# Side-chain swaps in a minibinder designed against an actinomycete nitroreductase

Target, a nitroreductase from Actinomycetes (possibly one domain of it): MDAAVRAAIEITPAAGTRARIIDITTTGRRTGRPRRIEIFFYRAAGRTYLCSGTSGRPTSWYANLLAHPDFTFHLKHGVRADLPARATPVTDEVERHRVLTEIVADLNQPHNPGTITQPTHLRDWLDSRLARVTFP

Starting design, an 82-residue minibinder: VEVYAYSGIDEEFVRRAVERFVERHGNFSENIAEFLVSLIERDYGGLSDIEITYYFDEDEDSYLFILYDDNDDVILIVLVPR

Co-folded model of the target and the binder:
Amino acid sequence: MDAAVRAAIEITPAAGTRARIIDITTTGRRTGRPRRIEIFFYRAAGRTYLCSGTSGRPTSWYANLLAHPDFTFHLKHGVRADLPARATPVTDEVERHRVLTEIVADLNQPHNPGTITQPTHLRDWLDSRLARVTFP
Amino acid sequence: VEVYAYSGIDEEFVRRAVERFVERHGNFSENIAEFLVSLIERDYGGLSDIEITYYFDEDEDSYLFILYDDNDDVILIVLVPR
């Protein structure tokens, strides 16, 4: 893996929200066709995650990944790369709470401009769709 | 907001619904995507198992949303300016 690509996916929790913006291409659960979307990725405890945030309703990308966990992770800001990736749903309640707590804490860091005007509340994220990302 | 509709979906209905949603809730692409899927499933009940693609289209300087039915046929295209 290219060092610039590795650095882009291993960003620190204090990195700005622009660095978290990616696309992913999943396999449509009914059609088998590629479905590309824009999403944020998150870092917690040295691991990479996808998360729906405040939306508790089922999302197409999560349903697609449940049916077909291999997808493409598309870096597009600063570094451009299309990475083979695999998603694992995080369903254990203790693990979910720990990961979401760390993601929310990262979003609320005092020097993050977003936290000055719109703090993120863990209670609003407890029902998020959450998946861990691995790169083969 | 530009809307291109197929499968009996009313373009003006969707355009106004999206404009009202964006005015009330902002233009975050995931929120618009969830709204569009819900709108079509609710108001066009014969269209089920909706799949969606959405991302920022640099050539159109807009967020692009494309909805598909279960045969991979496009049923709706929406462009929302940044």

The site comprises the target's Arg29–Thr31 loop, the strand from Arg33 to Glu38, and the stretch from Ser52 to Trp61. Arginines are plentiful here. The binder lays its second strand alongside the target's strand, with its second helix near target Arg57.

All structures and binding outcomes here are inferred by computation, not observed in experiments. Each variant is made from, and compared with, the current lead, which is initially the starting design.

## 1. V37D/T53D

Against the current lead, V37D/T53D is predicted to bind far worse. Binder Thr53, in the second strand, packs against target Arg36, while binder Val37, in the second helix, has no stable contact. With both changed, no reliable complex emerges. Aspartate is poorly suited to strands and costly to bury, so either swap could be responsible.

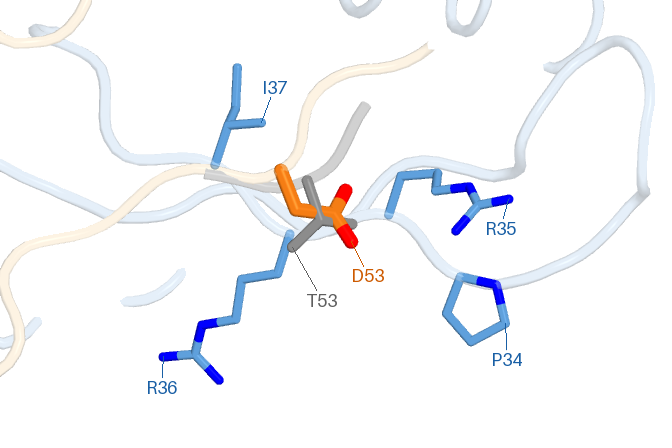
T53D beside target Arg35, Arg36 and Ile37, with the old side chain in gray, the new one in orange and target residues in blue. In every panel, a dashed line is a polar contact in that particular model; only those that persist from model to model count as bonds in the text.

## 2. E34K/I52M

As a variant of the current lead, E34K/I52M is predicted to be a weaker binder. Binder Glu34, in the second helix, rests against target Arg57, and binder Ile52 grazes the target from the second strand. The variant cannot be placed with confidence. Lysine may be repelled by the arginine, although the methionine's effect is not separable.

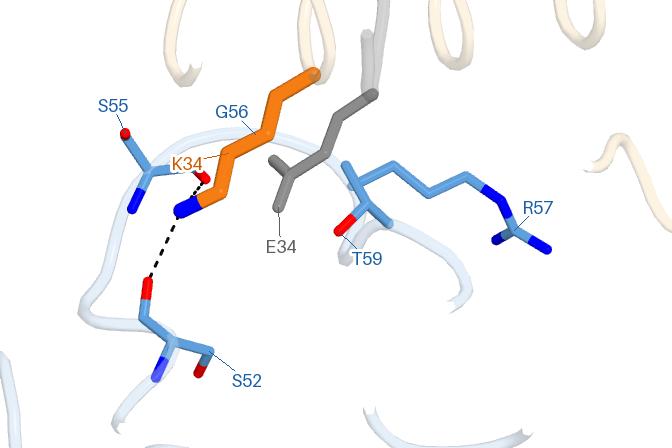
E34K near target Ser55, Arg57 and Thr59.

## 3. N31Y/T53S

Relative to the current lead, N31Y/T53S probably binds far better, according to the prediction, and becomes the new lead. Binder Ser53 still packs against target Arg36 and adds a hydrogen bond to its backbone. The smaller side chain may position its hydroxyl more easily. Binder position 31, in the second helix, has no stable contact before or after, but neither swap is tested alone.

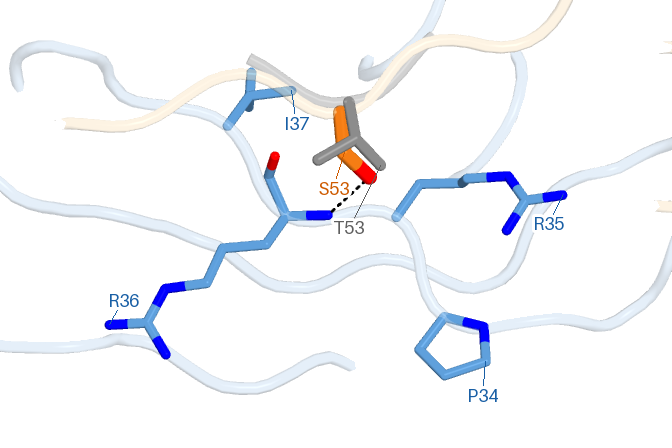
T53S alongside target Pro34 to Ile37.

## 4. Y54F/Y68R

The prediction for Y54F/Y68R is far worse than for the current lead. Binder Tyr54 pairs its backbone with target Arg36 and Glu38 and packs against target Ile37. Binder Tyr68, in the third strand, lies against target Arg35. The variant has no dependable binding mode. Placing one arginine against another is a plausible liability, but Tyr54 also loses its hydroxyl.

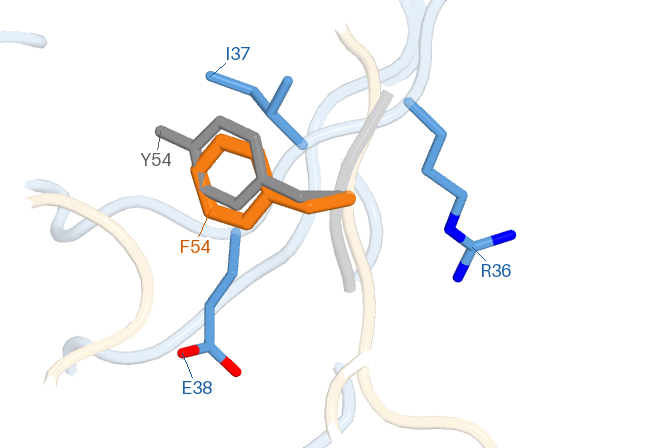
Y54F by target Arg36, Ile37 and Glu38, with the variant overlaid on the earlier design's pose.

## 5. Y63M

As a variant of the current lead, Y63M is a stronger binder in the prediction and is carried forward. Binder Tyr63, in the third strand, only brushes target Glu38, whereas methionine packs against it, perhaps because a flexible chain fits better than a rigid ring. Elsewhere, binder Tyr31 gains a hydrogen bond to target Thr54.

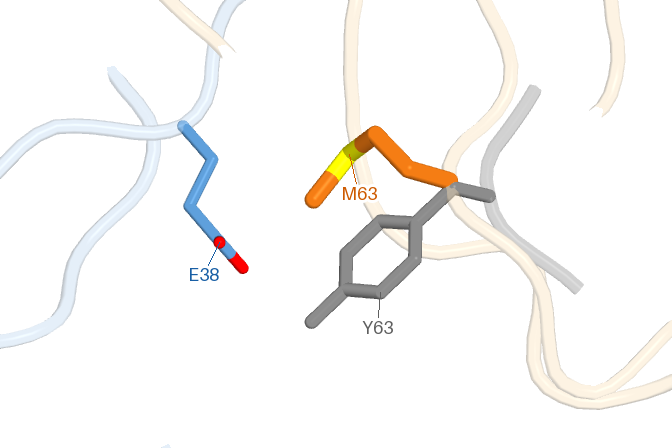
Y63M next to target Glu38.

## 6. E34A/E51R/I52E/Y68F

Relative to the current lead, E34A/E51R/I52E/Y68F is expected to bind far worse. In the lead, binder Glu51 reaches from the second strand to hydrogen-bond with the backbone of target Arg29, Arg30 and Thr31, and forms a salt bridge with target Arg35. Binder Glu34 bridges to target Arg57. The variant yields no reliable complex. Arginine at 51 offers donors and positive charge where an acid fitted, making it a likely culprit among the four.

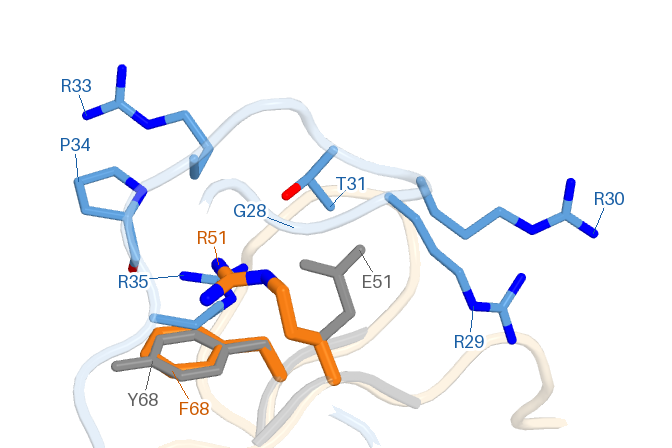
E51R and Y68F near target Gly28 to Thr31 and Arg35, overlaid on the earlier design's pose.

## 7. E30Q/E34Q/E51Q/I52S

E30Q/E34Q/E51Q/I52S is computed to bind far worse than the current lead, and its placement is uncertain. Three binder acids become amides: Glu30, which hydrogen-bonds to target Trp61, Glu34 and Glu51. Glutamine keeps their length but cannot form salt bridges. Lost charge may explain the result, though serine also removes hydrophobic bulk at binder position 52.

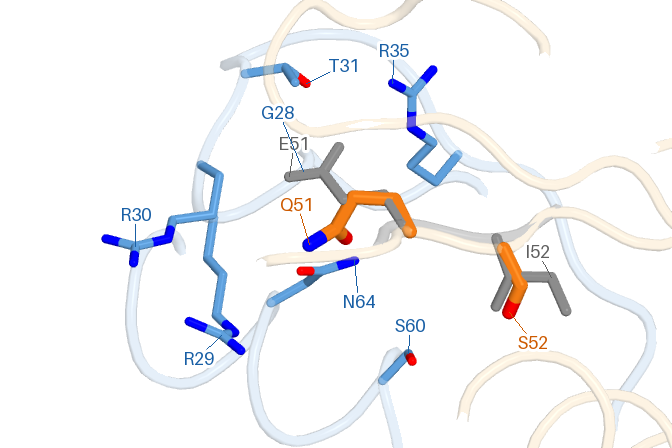
E51Q and I52S near target Gly28 to Thr31, Arg35 and Ser60, overlaid on the earlier design's pose.

## 8. E51A

As a variant of the current lead, E51A is predicted to be a far weaker binder. This swap alone leaves no credible complex. Alanine can neither reach the target's Arg29–Thr31 backbone nor pair with target Arg35, which suggests that binder Glu51 anchors the interface. Its loss could also account for variants 6 and 7.

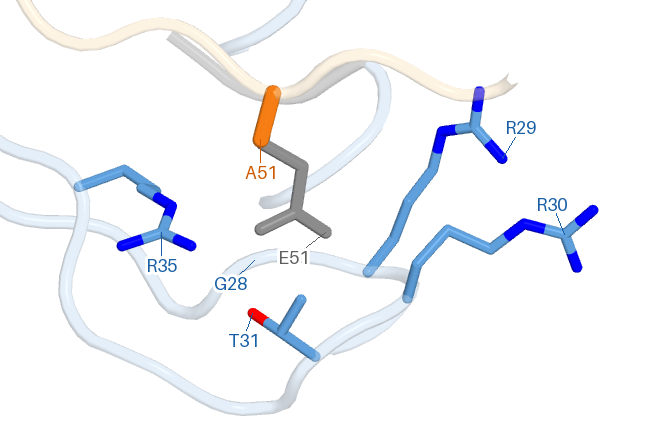
E51A facing target Gly28 to Thr31 and Arg35, overlaid on the earlier design's pose.

## 9. I52V

Relative to the current lead, I52V is expected to bind about the same and is not retained. Like isoleucine, valine is branched, suits a strand, and only skims target Arg35, Ile37 and Ser60. The salt bridge from binder Glu34 to target Arg57 disappears without evident cost.

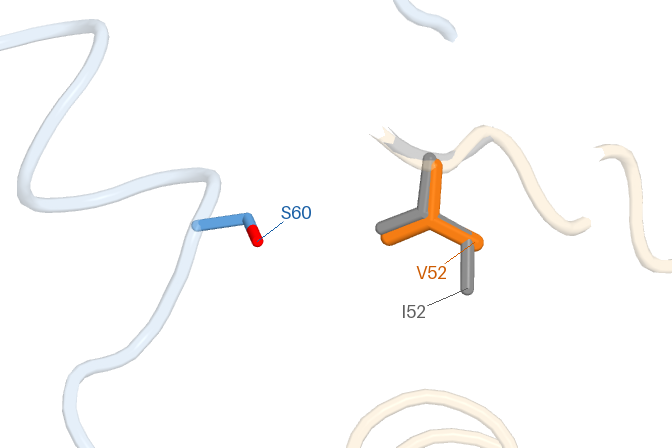
I52V near target Ser60.

## 10. Y54D/E58R/M63T/D70N

Compared with the current lead, Y54D/E58R/M63T/D70N has a far worse prediction. Binder Asp54 keeps the backbone pairing with target Arg36 but sits close to the like-charged target Asp23. Binder Arg58, in a loop, gives up the glutamate's salt bridge to target Arg80, and binder Thr63 loses the packing against target Glu38. Binder position 70 remains peripheral.

Binder Ser53 and Tyr55 also stop packing against target Arg36, and binder Tyr31 loses its bond to target Thr54. New contacts from binder Ser29 and Glu30 apparently do not compensate, and no single swap can be blamed.

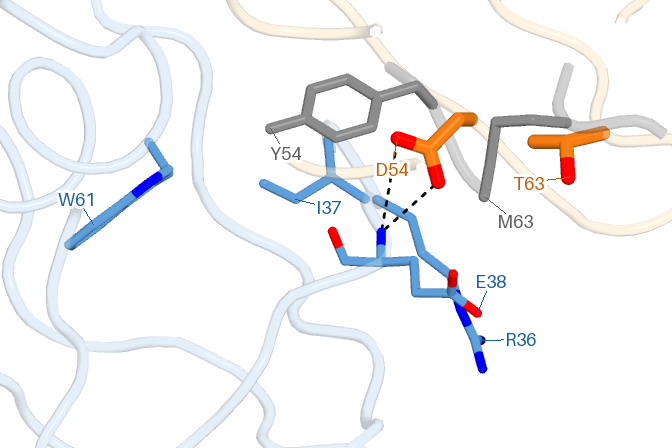
Y54D and M63T near target Arg36, Ile37, Glu38 and Trp61.

## 11. S38E

As a variant of the current lead, S38E is predicted to be an equally effective binder, so the lead stands. Binder Ser38, in the second helix, has no stable contact, while glutamate packs against target Arg57 and forms a salt bridge. The pairing may add little because binder Glu34 already engages that arginine, or because water competes for it.

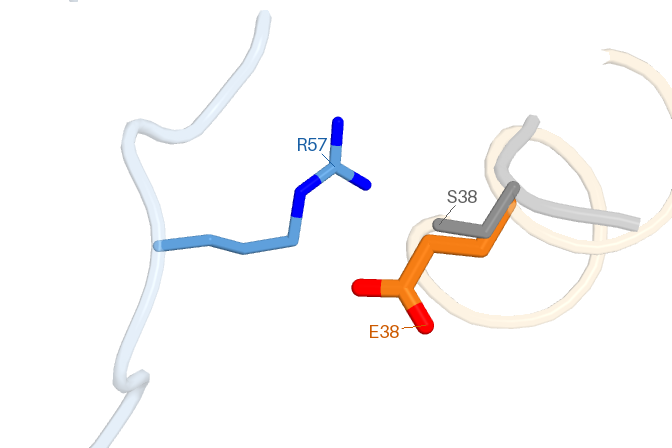
S38E beside target Arg57.

## 12. S48D

Relative to the current lead, S48D probably binds the same, by prediction, and is set aside. Neither side chain at this binder loop position holds a contact with the target. The bridge between binder Glu34 and target Arg57 again lapses harmlessly. Extra negative charge without a partner seems to bring nothing.

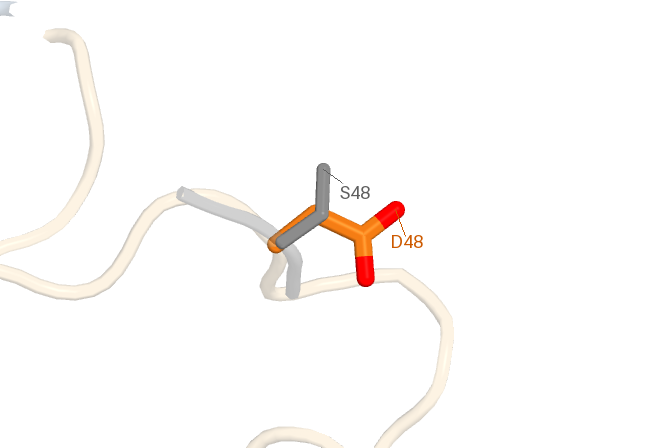
S48D, with no target residue close enough to be drawn.

## 13. E23D/S53D

Against the current lead, E23D/S53D is predicted to bind far worse, with no well-defined complex. Binder Glu23, in the first helix, has no stable target contact, whereas binder Ser53 hydrogen-bonds to the backbone of target Arg36. Aspartate cannot normally donate such a bond, and the nearby arginine does not rescue it. Asp53 is common to this variant and variant 1, which casts suspicion on it without isolating it.

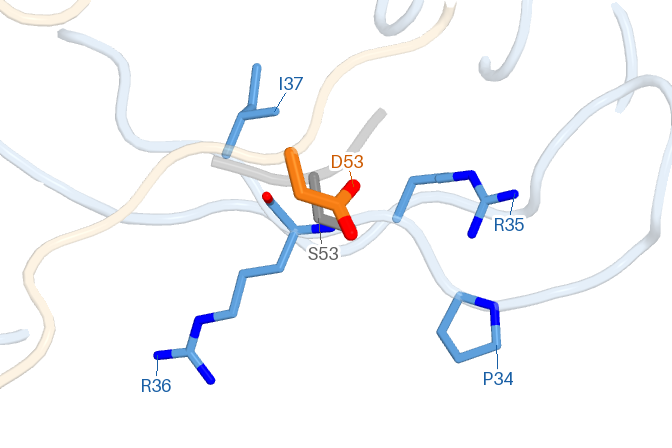
S53D alongside target Pro34 to Ile37.

## 14. Y54F

As a variant of the current lead, Y54F is computed to be a far weaker binder and cannot be reliably positioned. The contacts do not explain this: phenylalanine should support both the backbone pairing and the packing against target Ile37. Removing the hydroxyl is nevertheless sufficient here, so variant 4 says little about Y68R.

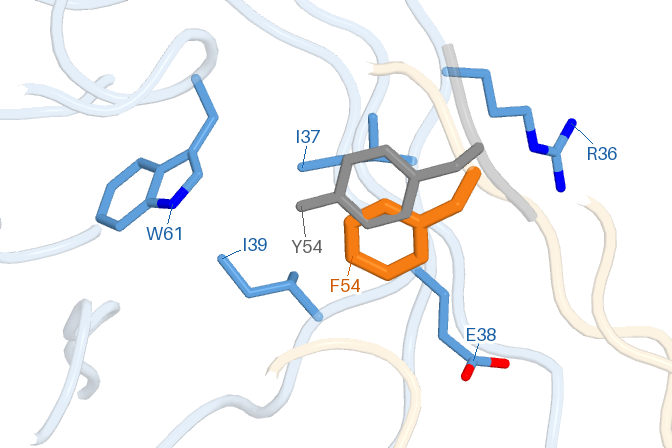
Y54F near target Arg36 to Ile39 and Trp61.

## 15. S38E/I52V/D72N/V80I

Relative to the current lead, S38E/I52V/D72N/V80I is expected to bind better and takes over as lead. Binder Asn72, in a loop, keeps its packing against target Arg33 and trades salt bridges with target Arg33 and Arg35 for a hydrogen bond to Arg35. Binder Glu38 and Val52 touch the target only lightly, and binder Ile80, in the fourth strand, has no stable contact.

Binder Glu30 and Glu34 now pack against target Thr59, and Glu34 hydrogen-bonds to the backbone of target Ser60. This reseating of the helix may outweigh the lost salt bridges to target Arg57 and Arg80 and the lost packing of binder Ser53. S38E and I52V are each neutral alone, so the gain may come from the other swaps or from the combination.

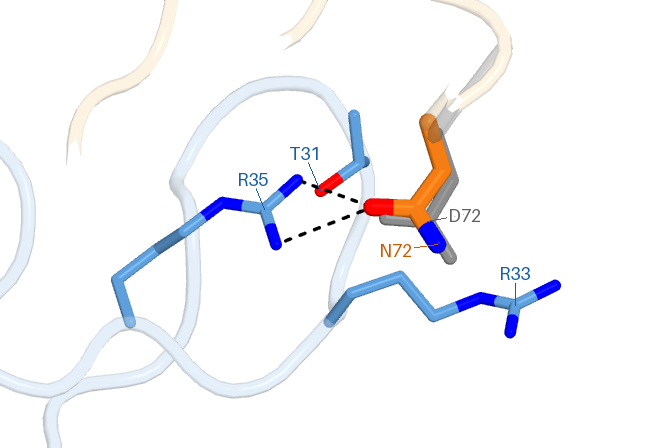
D72N by target Thr31, Arg33 and Arg35.

## 16. E51D

E51D has a worse binding prediction than the current lead. Binder Asp51 forms salt bridges with target Arg29 and Arg35 and a hydrogen bond to target Asn64, but loses the glutamate's hydrogen bonds to the target's Arg29–Thr31 loop. Binder Glu34 also loses contacts with target Ser60, while binder Asp49 and Ile50 gain contacts with target Arg29. Keeping the charge may preserve a complex, but the shorter chain seems unable to reach into the loop.

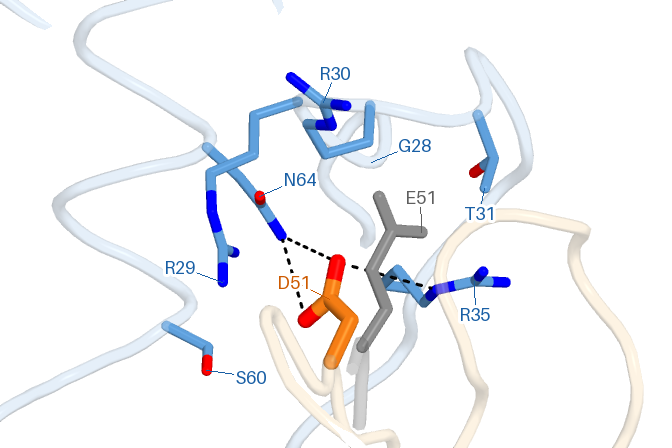
E51D among target Gly28 to Thr31, Arg35 and Asn64.

## 17. Y68F/R82F

As a variant of the current lead, Y68F/R82F is predicted to be a far weaker binder. Binder Phe68 still packs against target Arg35, but replacing the binder's terminal Arg82 removes a salt bridge to target Glu38. The bridge from binder Glu58 to target Arg80 returns. Losing Arg82 is the more visible cause, although variant 14 shows that a missing tyrosine hydroxyl can matter too.

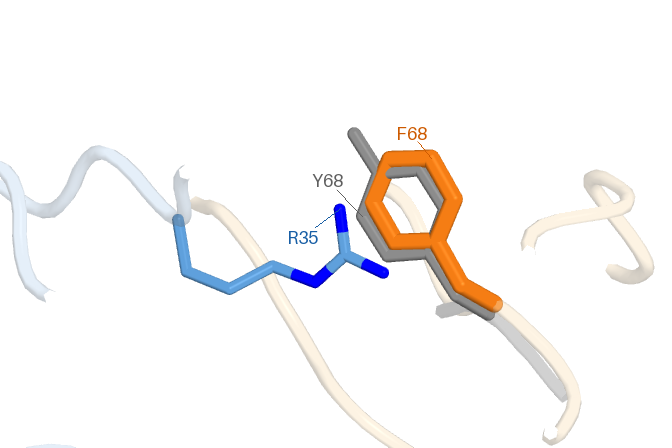
Y68F against target Arg35.

## 18. E34M/Y55F/F56L/D70E

Relative to the current lead, E34M/Y55F/F56L/D70E is expected to bind far worse and gives no trustworthy complex. Methionine cannot reproduce the hydrogen bonds from binder Glu34 to target Ser60. Binder Tyr55, which packs against target Arg36, loses its hydroxyl, while binder Phe56 and Asp70 have only glancing contacts in the lead. The individual effects remain unresolved.

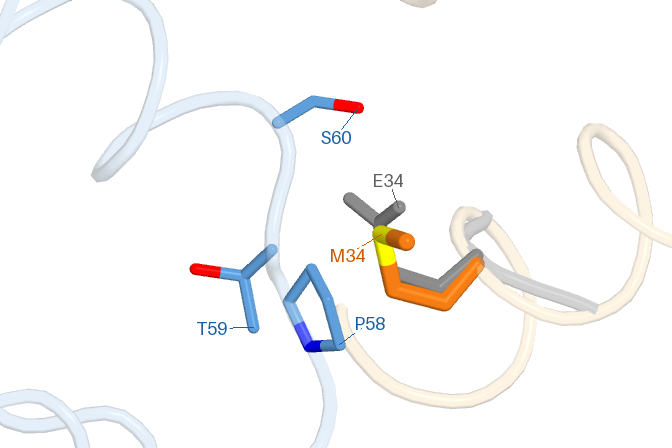
E34M near target Pro58, Thr59 and Ser60, overlaid on the earlier design's pose.

## The final design and what the target favors

The best design is variant 15, which carries N31Y/S38E/I52V/T53S/Y63M/D72N/V80I. It is predicted to bind far better than the starting design, with a confidently modelled interface.

Final sequence: VEVYAYSGIDEEFVRRAVERFVERHGNFSEYIAEFLVELIERDYGGLSDIEVSYYFDEDEDSMLFILYDDNNDVILIVLIPR

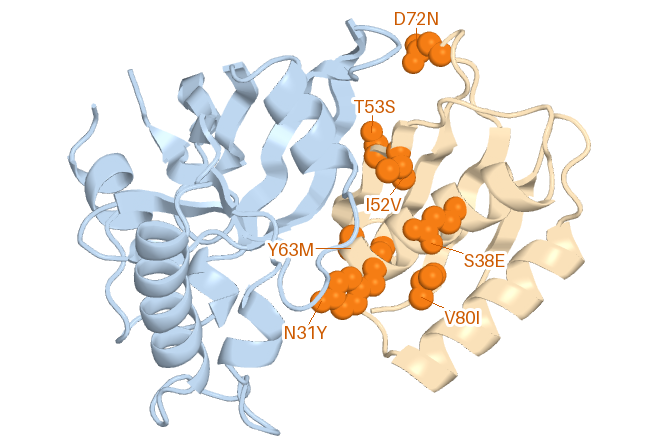
The final complex, with the target in pale blue, the binder in pale orange and side chains that differ from the start as orange spheres.

The predictions favor an interface centered on the binder's second strand. Single swaps support glutamate at 51, long enough to bond with the target's Arg29–Thr31 backbone while pairing with target Arg35. They also support tyrosine at 54, where the strands pair, and methionine at 63, against target Glu38.

Less directly, they favor a small hydroxyl side chain at binder position 53 and hydrogen-bonding partners on the second helix: Glu30, Tyr31 and Glu34, for target Trp61, Thr54 and Ser60 respectively. Binder Tyr55 and Tyr68 pack against target arginines, binder Asn72 bonds to target Arg35, and binder Asp49 and Arg82 meet opposite charges at target Arg30 and Glu38.

The predictions argue against shortening, neutralizing or reversing binder Glu51 and against phenylalanine at 54. With less certainty, they disfavor aspartate at 53 or 54 and the loss of Glu34 or Arg82. Although the site is rich in arginine, adding acids at its margins brings no predicted gain by itself; reach and hydrogen-bond geometry appear to count for more.